Fitting an antibody to a helical surface of charge and grease

How does an antibody cover hydrophobic side chains without stranding the charged ones beside them? That is the problem at this mostly helical site, where phenylalanines and leucines lie among glutamates, aspartates and lysines. The target is a Clostridium protein, or perhaps one domain of it, annotated as a nucleotidyltransferase/DNA polymerase involved in DNA repair. All structures and binding outcomes here are computational estimates, and none has been measured.

The target sequence: MLSIREVINMNIDFKICDILEKKVMTTTGEEQEIWIKKFDIFTNRNLFKQFNLKDKLEEVENIKKEVLKIVQ

The starting antibody Fv: VH: QVQLQESGPGLVKPSETLSLTCTVSGYSITGPYAVNWIRQPFGKGLEWMGYILPLGFTKFNPSLKNRVTISRDTSKNQFSLKLSSVTAADTAVYYCARQEYLSRLEYWGQGTTVTVSS VL: DIQMTQSPSSLSASVGDRVTITCRASQDIDGNLNWYQQKPGKAPKLLIYYASNLQSGVPSRFSGSGSGTDYTFTISSLQPEDIATYFCQQYSLRGSTFGGGTKLEIK

Predicted starting complex, target first:
């Protein structure tokens, strides 16, 4: 059974995935490739957590911060 | 449990459109999972055909991109594959598979055979 | 477009042998590579993900290694039930590519 905090974190991650997908859908060329790369990295976040890959997790956090700025 | 099941006609005539359905259960198709279509000609290797993401973004294998459409119907928990202008070279087993964490294909359907013949 | 070159295309080995299969990518794929086992008439089964990580329920005799463009799949001691075809897969949101496969037989 998930805690309330775990449900909140899952919702935030789904929101970030939606924003990343929207960026991929609405951009073209070089900009789209940049967003695809960021989305690839973010979608692997659970693997990076599972294997405690600190540099990859930092990259995930930077992407999360960037995406959350967009919705402000 | 996550389950995927392919269905559709087993025989398709040359030049027509192959149309398959993947029915899913055990997860929300609006969640952050990609569904992929993969095919395998008899006795040959696996060929990735494309995927669809939760909001509808699709990406296709460049060798097939002009002939492939992937779509979904969230009300039916279904994904669809259409492959136009088929030839005998499109005879294969067709799989749908869910991309777990968008990195690995952990859940596969059992596959459905499509034969393209007169 | 990333091409995956898998070798060998077929391999014959004895029970107990160490088996090695390789995949080479046309460009750096940063460990985004999976290994699958496929038995006749069945869908592929995931064995190794993210180059080196064993999928739950997969025997420890299976392993993967590599980085950059070069990846290796190993069976440390071949068992009779390991007769199958093995595939590598590069994955990304740009698209995915499977290696050509390695048919493994017992001598």
């Amino acid at each position: 059974m998930l805690s309330i905090r775990e449900v909140i974190n899952m919702n935030i991650d789904f929101k970030i995935c939606d924003i990343l997908e929207k960026k991929v859908m609405t951009t073209t060329g070089e900009e789209q490739e940049i967003w695809i790369k960021k989305f690839d990295i973010f979608t692997n976040r659970n693997l990076f957590k599972q294997f405690n890959l600190k540099d990859k997790l930092e990259e995930v956090e930077n992407i999360k911060k960037e995406v959350l700025k967009i919705v402000q | 449990q996550v389950q995927l099941q392919e269905s559709g006609p087993g025989l398709v005539k040359p030049s027509e459109t192959l149309s398959l359905t993947c029915t899913v259960s055990g997860y929300s198709i609006t969640g952050p999972y990609a569904v992929n279509w993969i095919r395998q000609p008899f006795g040959k290797g696996l060929e990735w055909m494309g995927y669809i993401l939760p909001l509808g973004f699709t990406k296709f294998n460049p060798s097939l991109k002009n002939r492939v459409t992937i779509s979904r119907d969230t009300s039916k928990n279904q994904f669809s594959l259409k492959l136009s202008s088929v030839t005998a070279a499109d005879t294969a087993v067709y799989y749908c598979a869910r991309q777990e964490y968008l990195s690995r294909l952990e859940y596969w359907g059992q596959g459905t055979t499509v034969t393209v013949s007169s | 477009d990333i091409q995956m070159t898998q070798s060998p295309s077929s391999l014959s080995a004895s029970v107990g042998d160490r088996v090695t299969i390789t995949c080479r990518a046309s460009q750096d794929i940063d460990g985004n590579l999976n290994w699958y086992q496929q038995k006749p008439g069945k869908a592929p089964k995931l064995l190794i993900y993210y180059a080196s990580n064993l999928q739950s329920g997969v025997p420890s005799r299976f392993s993967g290694s590599g980085s950059g463009t070069d990846y290796t799949f190993t069976i440390s001691s071949l068992q009779p039930e390991d007769i199958a075809t093995y595939f590598c897969q590069q994955y990304s949101l740009r698209g995915s590519t499977f290696g050509g496969g390695t048919k493994l037989e017992i001598k």

Numbering runs sequentially along each chain. Binder residues are marked heavy or light, and each round alters the working design, the best one so far.

What happens with heavy F57R and light N53M together? Heavy F57, in CDR-H2, rests against target E21, V24 and M25 and makes a backbone hydrogen bond to E21, while light N53, in CDR-L2, touches target F51. The pair is predicted to be strongly deleterious, and no reliable bound arrangement emerges. Putting a charge against valine and methionine is a plausible cause, though the two substitutions cannot be separated.

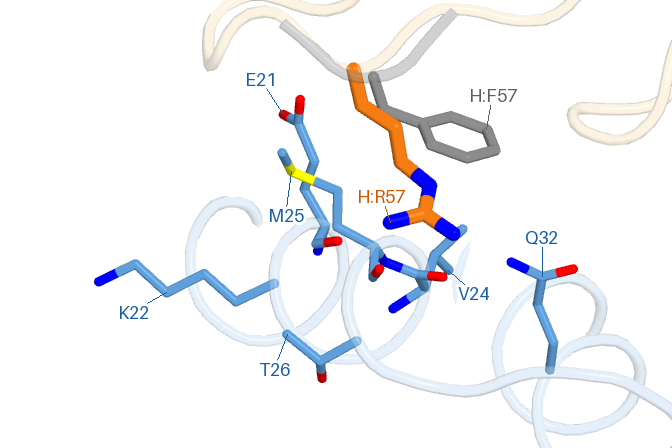
Heavy F57R overlaid on the earlier pose near target E21, V24 and M25, with the old side chain gray, the new one orange and target residues blue. Only one of the repeated predictions is pictured each time, with dashes for its possible hydrogen bonds; the discussion ignores those that don't recur across predictions.

How does heavy L55Q fare? This CDR-H2 leucine lies against target D18, E21 and K22, with a backbone hydrogen bond to E21. The variant is a far poorer predicted binder, with no dependable placement on the target. Charged residues have nonpolar carbon stems, and leucine probably covers these better than a polar glutamine can.

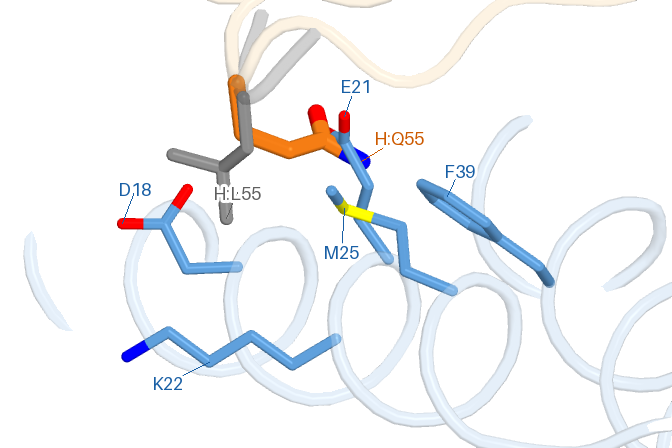
Heavy L55Q overlaid on the earlier pose beside target D18, E21 and K22.

What about heavy P32T with light L93E? The CDR-H1 proline contacts target F14 and C17. The CDR-L3 leucine sits against target F39 and D40 and hydrogen bonds to D40 through the backbone. Predicted binding suffers badly, and the position of the antibody becomes uncertain. Glutamate would bring a negative charge next to D40 and remove hydrophobic cover from F39, although the threonine may share the blame.

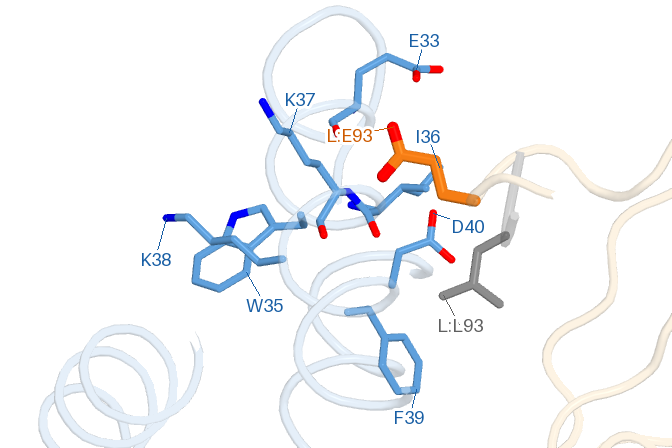
Light L93E overlaid on the earlier pose near target I36, F39 and D40.

What does light N53R do at the position touching target F51? It is predicted to be beneficial and enters the working design. Arginine keeps the F51 contact, and nearby light Y50 now packs against target L53. The long side chain and flat charged tip of arginine may lie along an aromatic ring better than the short asparagine does.

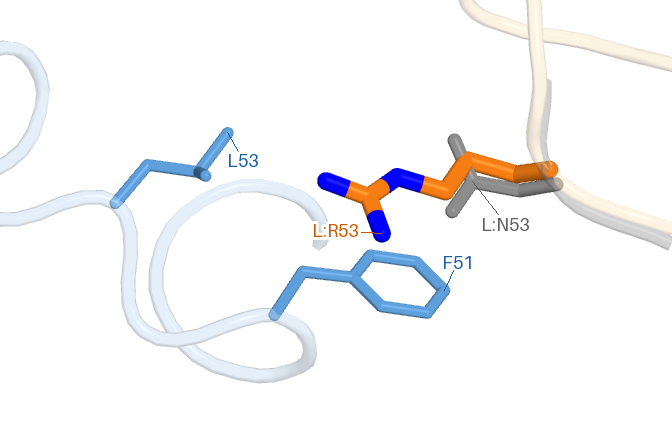
Light N53R with target F51 and L53.

What follows from heavy K59R and light G31Y? Neither the CDR-H2 lysine nor the CDR-L1 glycine has a consistent contact with the target. The result is a better predicted binder, so both are carried forward. Heavy R59 forms a salt bridge with target E33 and leans on I36, whereas light Y31 finds no lasting partner. Contacts from heavy Y101 to target N46 and light Y49 to target F51 are lost. The reach of arginine toward E33 is an attractive explanation, but neither substitution is tested alone.

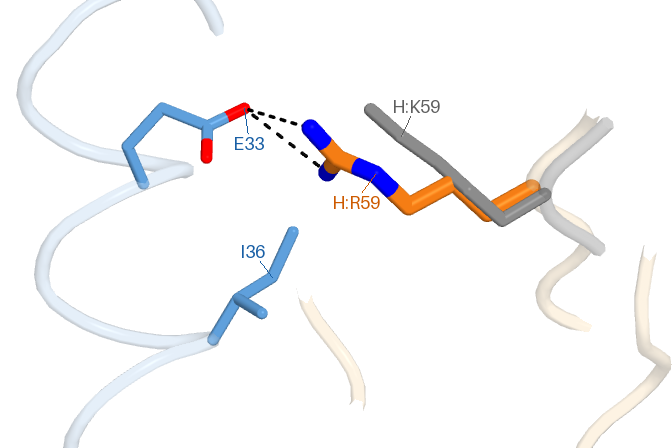
Heavy K59R with target E33 and I36.

What if two prolines are replaced, through heavy P32Y/P54A? Heavy P32 currently touches target F14, and heavy P54, in CDR-H2, only grazes target E21. The change is predicted to be neutral and is not kept. The tyrosine packs against target C17 and F39 and hydrogen bonds to E21, while the alanine adds a backbone hydrogen bond to E21. These gains may be offset by losing the F14 contact and the stiffness that prolines give a loop.

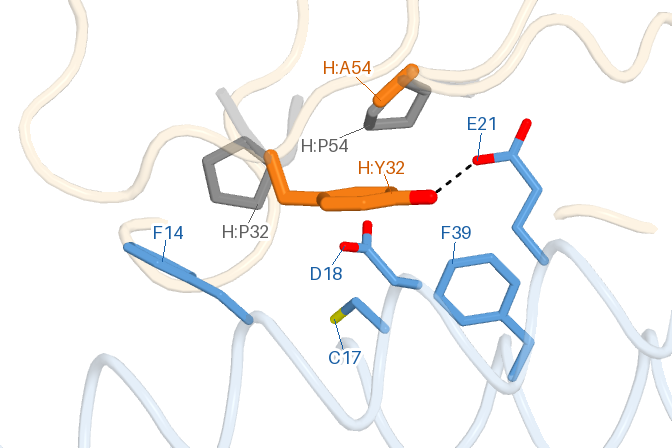
Heavy P32Y/P54A with target F14, C17, E21 and F39.

How does CDR-L2 respond to light Y50F/R53I? The tyrosine covers target L47, F48 and L53, and the arginine lies on target F51. Predicted binding is about the same, and the working design stands. Both replacements keep those partners. This suggests that the hydrophobic patch mainly wants nonpolar surface, with neither the hydroxyl nor the positive charge essential.

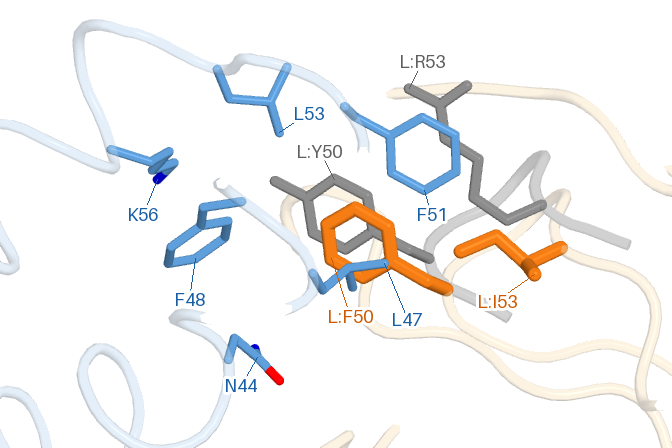
Light Y50F/R53I with target L47, F48, F51 and L53.

What does heavy L55Q do in the present working design? The leucine still lies along target D18, E21 and K22, with its backbone bond to E21. Once again the substitution is predicted to be strongly deleterious, and no trustworthy complex forms in the model. The gains made elsewhere apparently cannot compensate for losing this leucine.

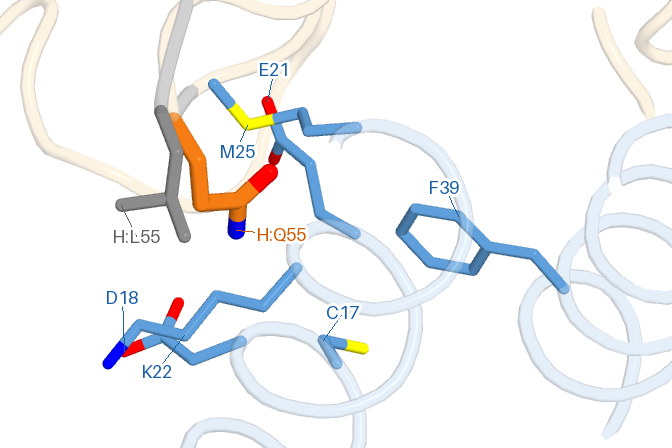
Heavy L55Q overlaid on the earlier pose near target D18, E21, K22 and M25.

What comes of heavy R59D with light D30L? Heavy R59 pairs with target E33 and touches I36, while light D30, in CDR-L1, pairs with target K56. This is a much poorer predicted binder, without a convincing docked position. Both salt bridges lose their binder partner, and the new aspartate would probably repel E33. The share due to each substitution is unknown.

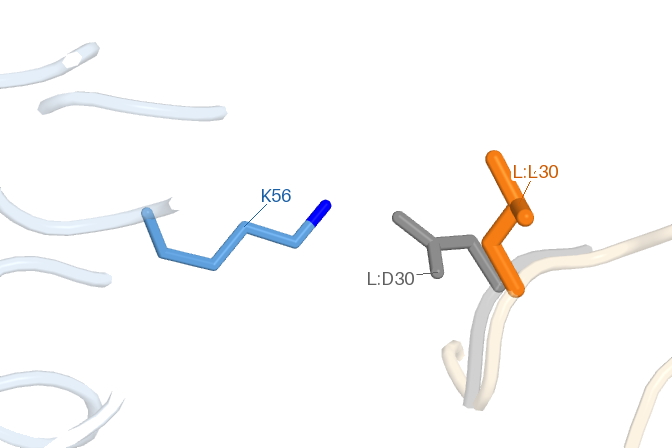
Light D30L overlaid on the earlier pose beside target K56.

What is the effect of heavy L53F, in CDR-H2, where leucine contacts target E21 and F39? The prediction is strongly deleterious. Phenylalanine keeps F39 but loses E21. Also gone are the salt bridge from heavy R59 to target E33, the contact of light Y50 with target F48 and the backbone bond from light L93 to target D40. Heavy Y101 and L102 pick up target N46 and L47, respectively. Such scattered changes suggest that the bulkier ring shifts how the whole antibody sits.

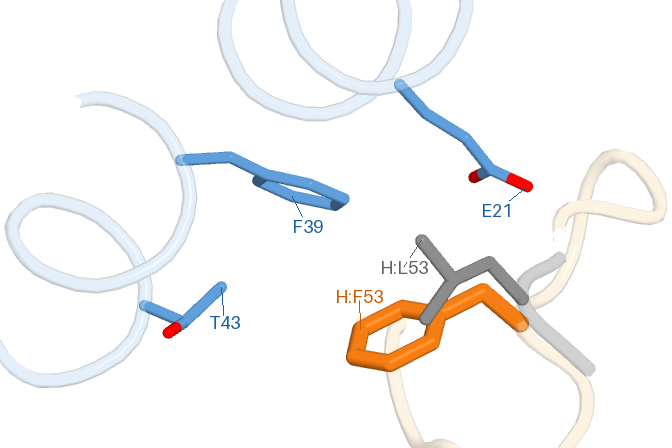
Heavy L53F with target E21, F39 and T43.

How about heavy F57M? The ring now spans target E21, V24, M25, Q32 and I36, and the backbone bonds to E21. Methionine gives a poorer predicted binder. It retains the backbone bond and the packing on E21, V24 and M25, but no longer reaches Q32 or I36. Heavy R59 loses its salt bridge to target E33, while heavy Y101 gains target N46. Hydrophobicity alone seems insufficient here, and the breadth of the ring probably matters.

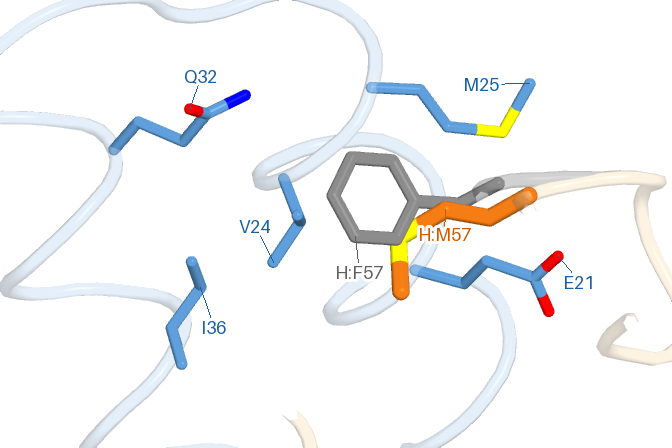
Heavy F57M with target E21, V24, M25, Q32 and I36.

What happens when heavy G56A/S103T adds a methyl group at each position? The CDR-H2 glycine makes a backbone hydrogen bond to target E21, and the CDR-H3 serine has no regular partner. The pair is predicted to be deleterious. Alanine preserves the bond and threonine just brushes target N44, so the contacts do not explain the decline. The loop may prefer a backbone shape that comes easily only to glycine, but that substitution is not isolated.

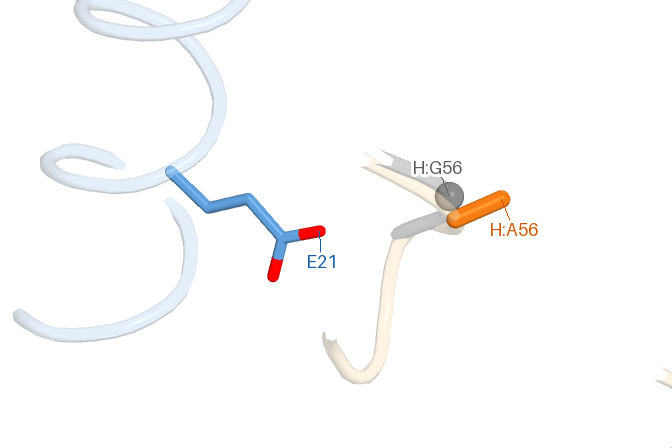
Heavy G56A beside target E21.

Where does heavy L55T with light Y50L lead? Heavy L55 lines target D18, E21 and K22 and bonds to E21 through the backbone, while light Y50 covers target L47, F48 and L53. The variant is a far poorer predicted binder, and its placement is unresolved. Threonine, like glutamine before it, probably offers too little nonpolar cover at heavy position 55. Losing the light chain ring may add to the cost.

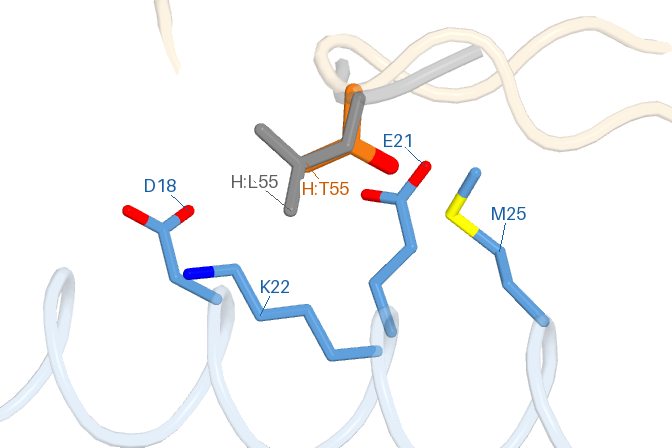
Heavy L55T overlaid on the earlier pose near target D18, E21 and K22.

What do heavy L53Y and light R94F do together? The leucine touches target E21 and F39, and the CDR-L3 arginine currently rests on target I36. They are predicted to be highly deleterious. The tyrosine keeps E21 and F39, the phenylalanine contacts target E33 and I36, and heavy Y101 gains target N46. Yet the heavy R59 salt bridge, the light Y50 contact with target F48 and the light L93 backbone bond all disappear, just as with heavy L53F. That resemblance points toward ring bulk at heavy position 53, though removing a positive charge near E33 may also hurt.

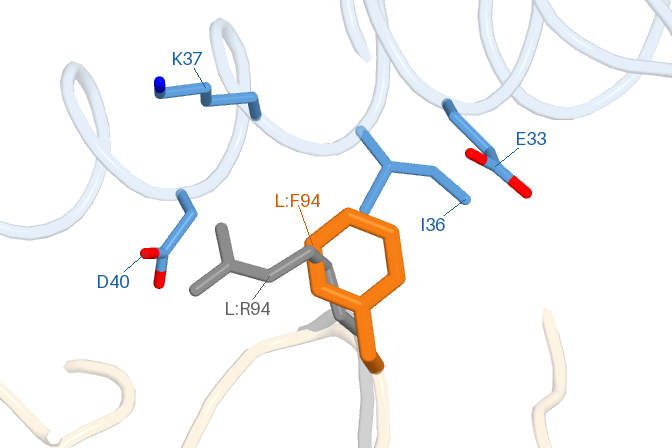
Light R94F with target E33, I36 and D40.

What about heavy L105K, at a CDR-H3 position with no persistent target contact? It is predicted to be beneficial and joins the working design. The lysine makes no steady contact either, but its neighbor heavy R104 gains a hydrogen bond to target N44. The effect is probably indirect, perhaps through a change in how the loop presents that arginine.

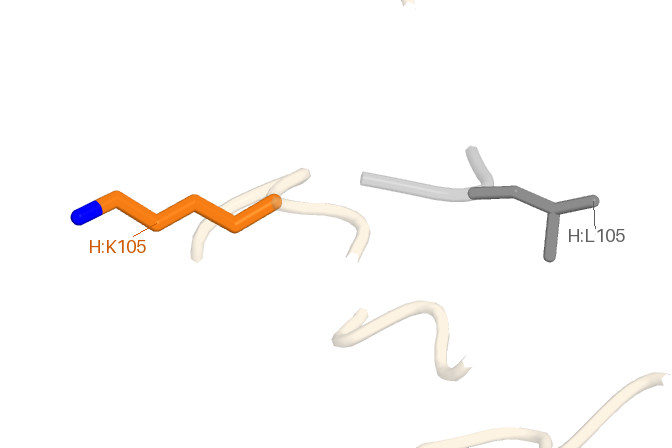
Heavy L105K, with the old binder overlaid on the new pose and no target residue close enough to draw.

How does heavy L53F fare alongside the new lysine? The leucine still contacts target E21 and F39. The variant is again a poorer predicted binder, though by less than before. This time the ring keeps both partners, while heavy R59 gains packing on target I36 and heavy R104 on target L47. The contacts do not account for the loss, but every aromatic variant here is consistent with a space better sized for leucine.

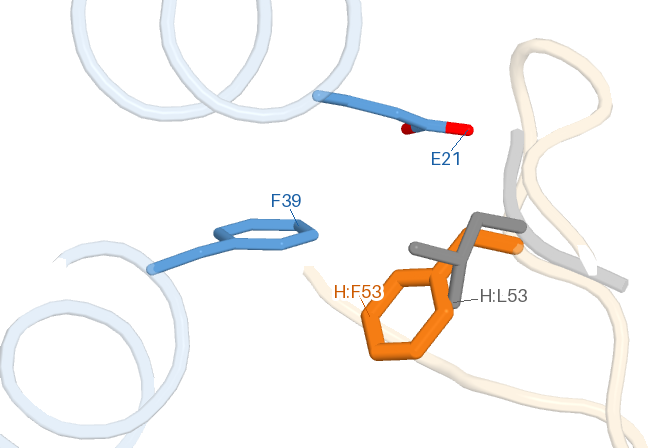
Heavy L53F with target E21 and F39.

What does heavy P32V do, where proline touches target F14 and C17? It is predicted to be neutral, so proline stays. Valine keeps C17 and exchanges F14 for target F39, and heavy R104 gains contact with target L47. As with tyrosine earlier, one hydrophobic contact seems to stand in for another.

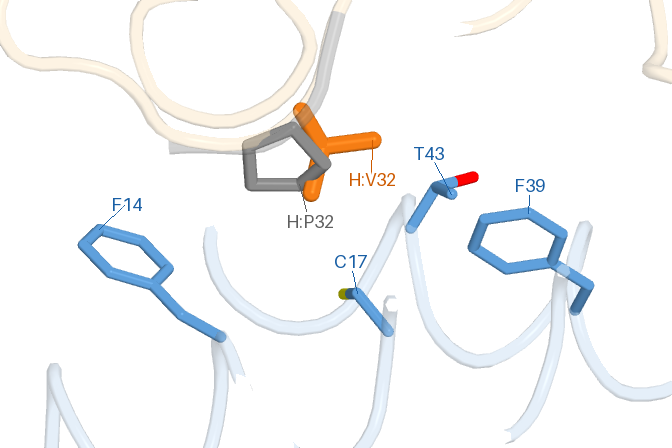
Heavy P32V with target F14, C17 and F39.

The best design overall carries heavy K59R/L105K and light G31Y/N53R. It is a far better predicted binder than the starting antibody, although confidence in its modelled interface is only moderate.

Its sequence: VH: QVQLQESGPGLVKPSETLSLTCTVSGYSITGPYAVNWIRQPFGKGLEWMGYILPLGFTRFNPSLKNRVTISRDTSKNQFSLKLSSVTAADTAVYYCARQEYLSRKEYWGQGTTVTVSS VL: DIQMTQSPSSLSASVGDRVTITCRASQDIDYNLNWYQQKPGKAPKLLIYYASRLQSGVPSRFSGSGSGTDYTFTISSLQPEDIATYFCQQYSLRGSTFGGGTKLEIK

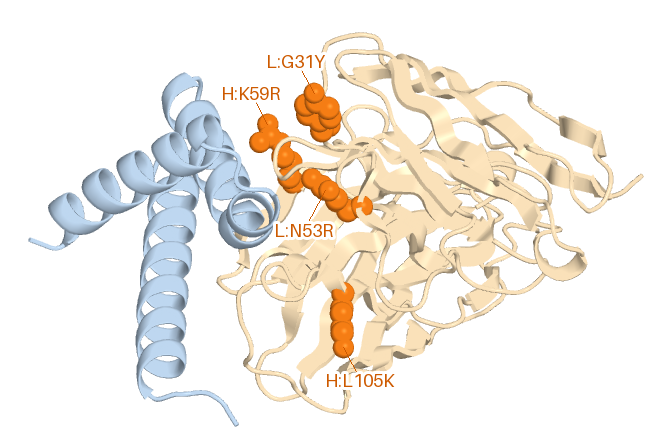
The final complex, with the target pale blue, the binder pale orange and side chains that differ from the start as orange spheres.

What does this target want from a binder? The predictions favor a closely fitted CDR-H2 around target E21, with leucines at heavy 53 and 55, glycine retained at heavy 56 and a broad phenylalanine at heavy 57. On the light chain they favor an aromatic ring at position 50 against target L47, F48 and L53, and arginine at position 53 against target F51, with isoleucine tolerated alongside light Y50F. Heavy position 32 accepts several side chains with nonpolar surface. Lysine is favored at heavy 105, where it may help heavy R104 reach target N44.

The favored design also places arginines at heavy 59 and light 94 against target E33, aspartate at light 30 against target K56, and leucine at light 93 over target F39, though these positions are tested only in combinations. The predictions argue against polar residues at heavy 55, aromatic rings at heavy 53 and loss of the ring at heavy 57, and less directly against acidic residues facing target E33 or D40.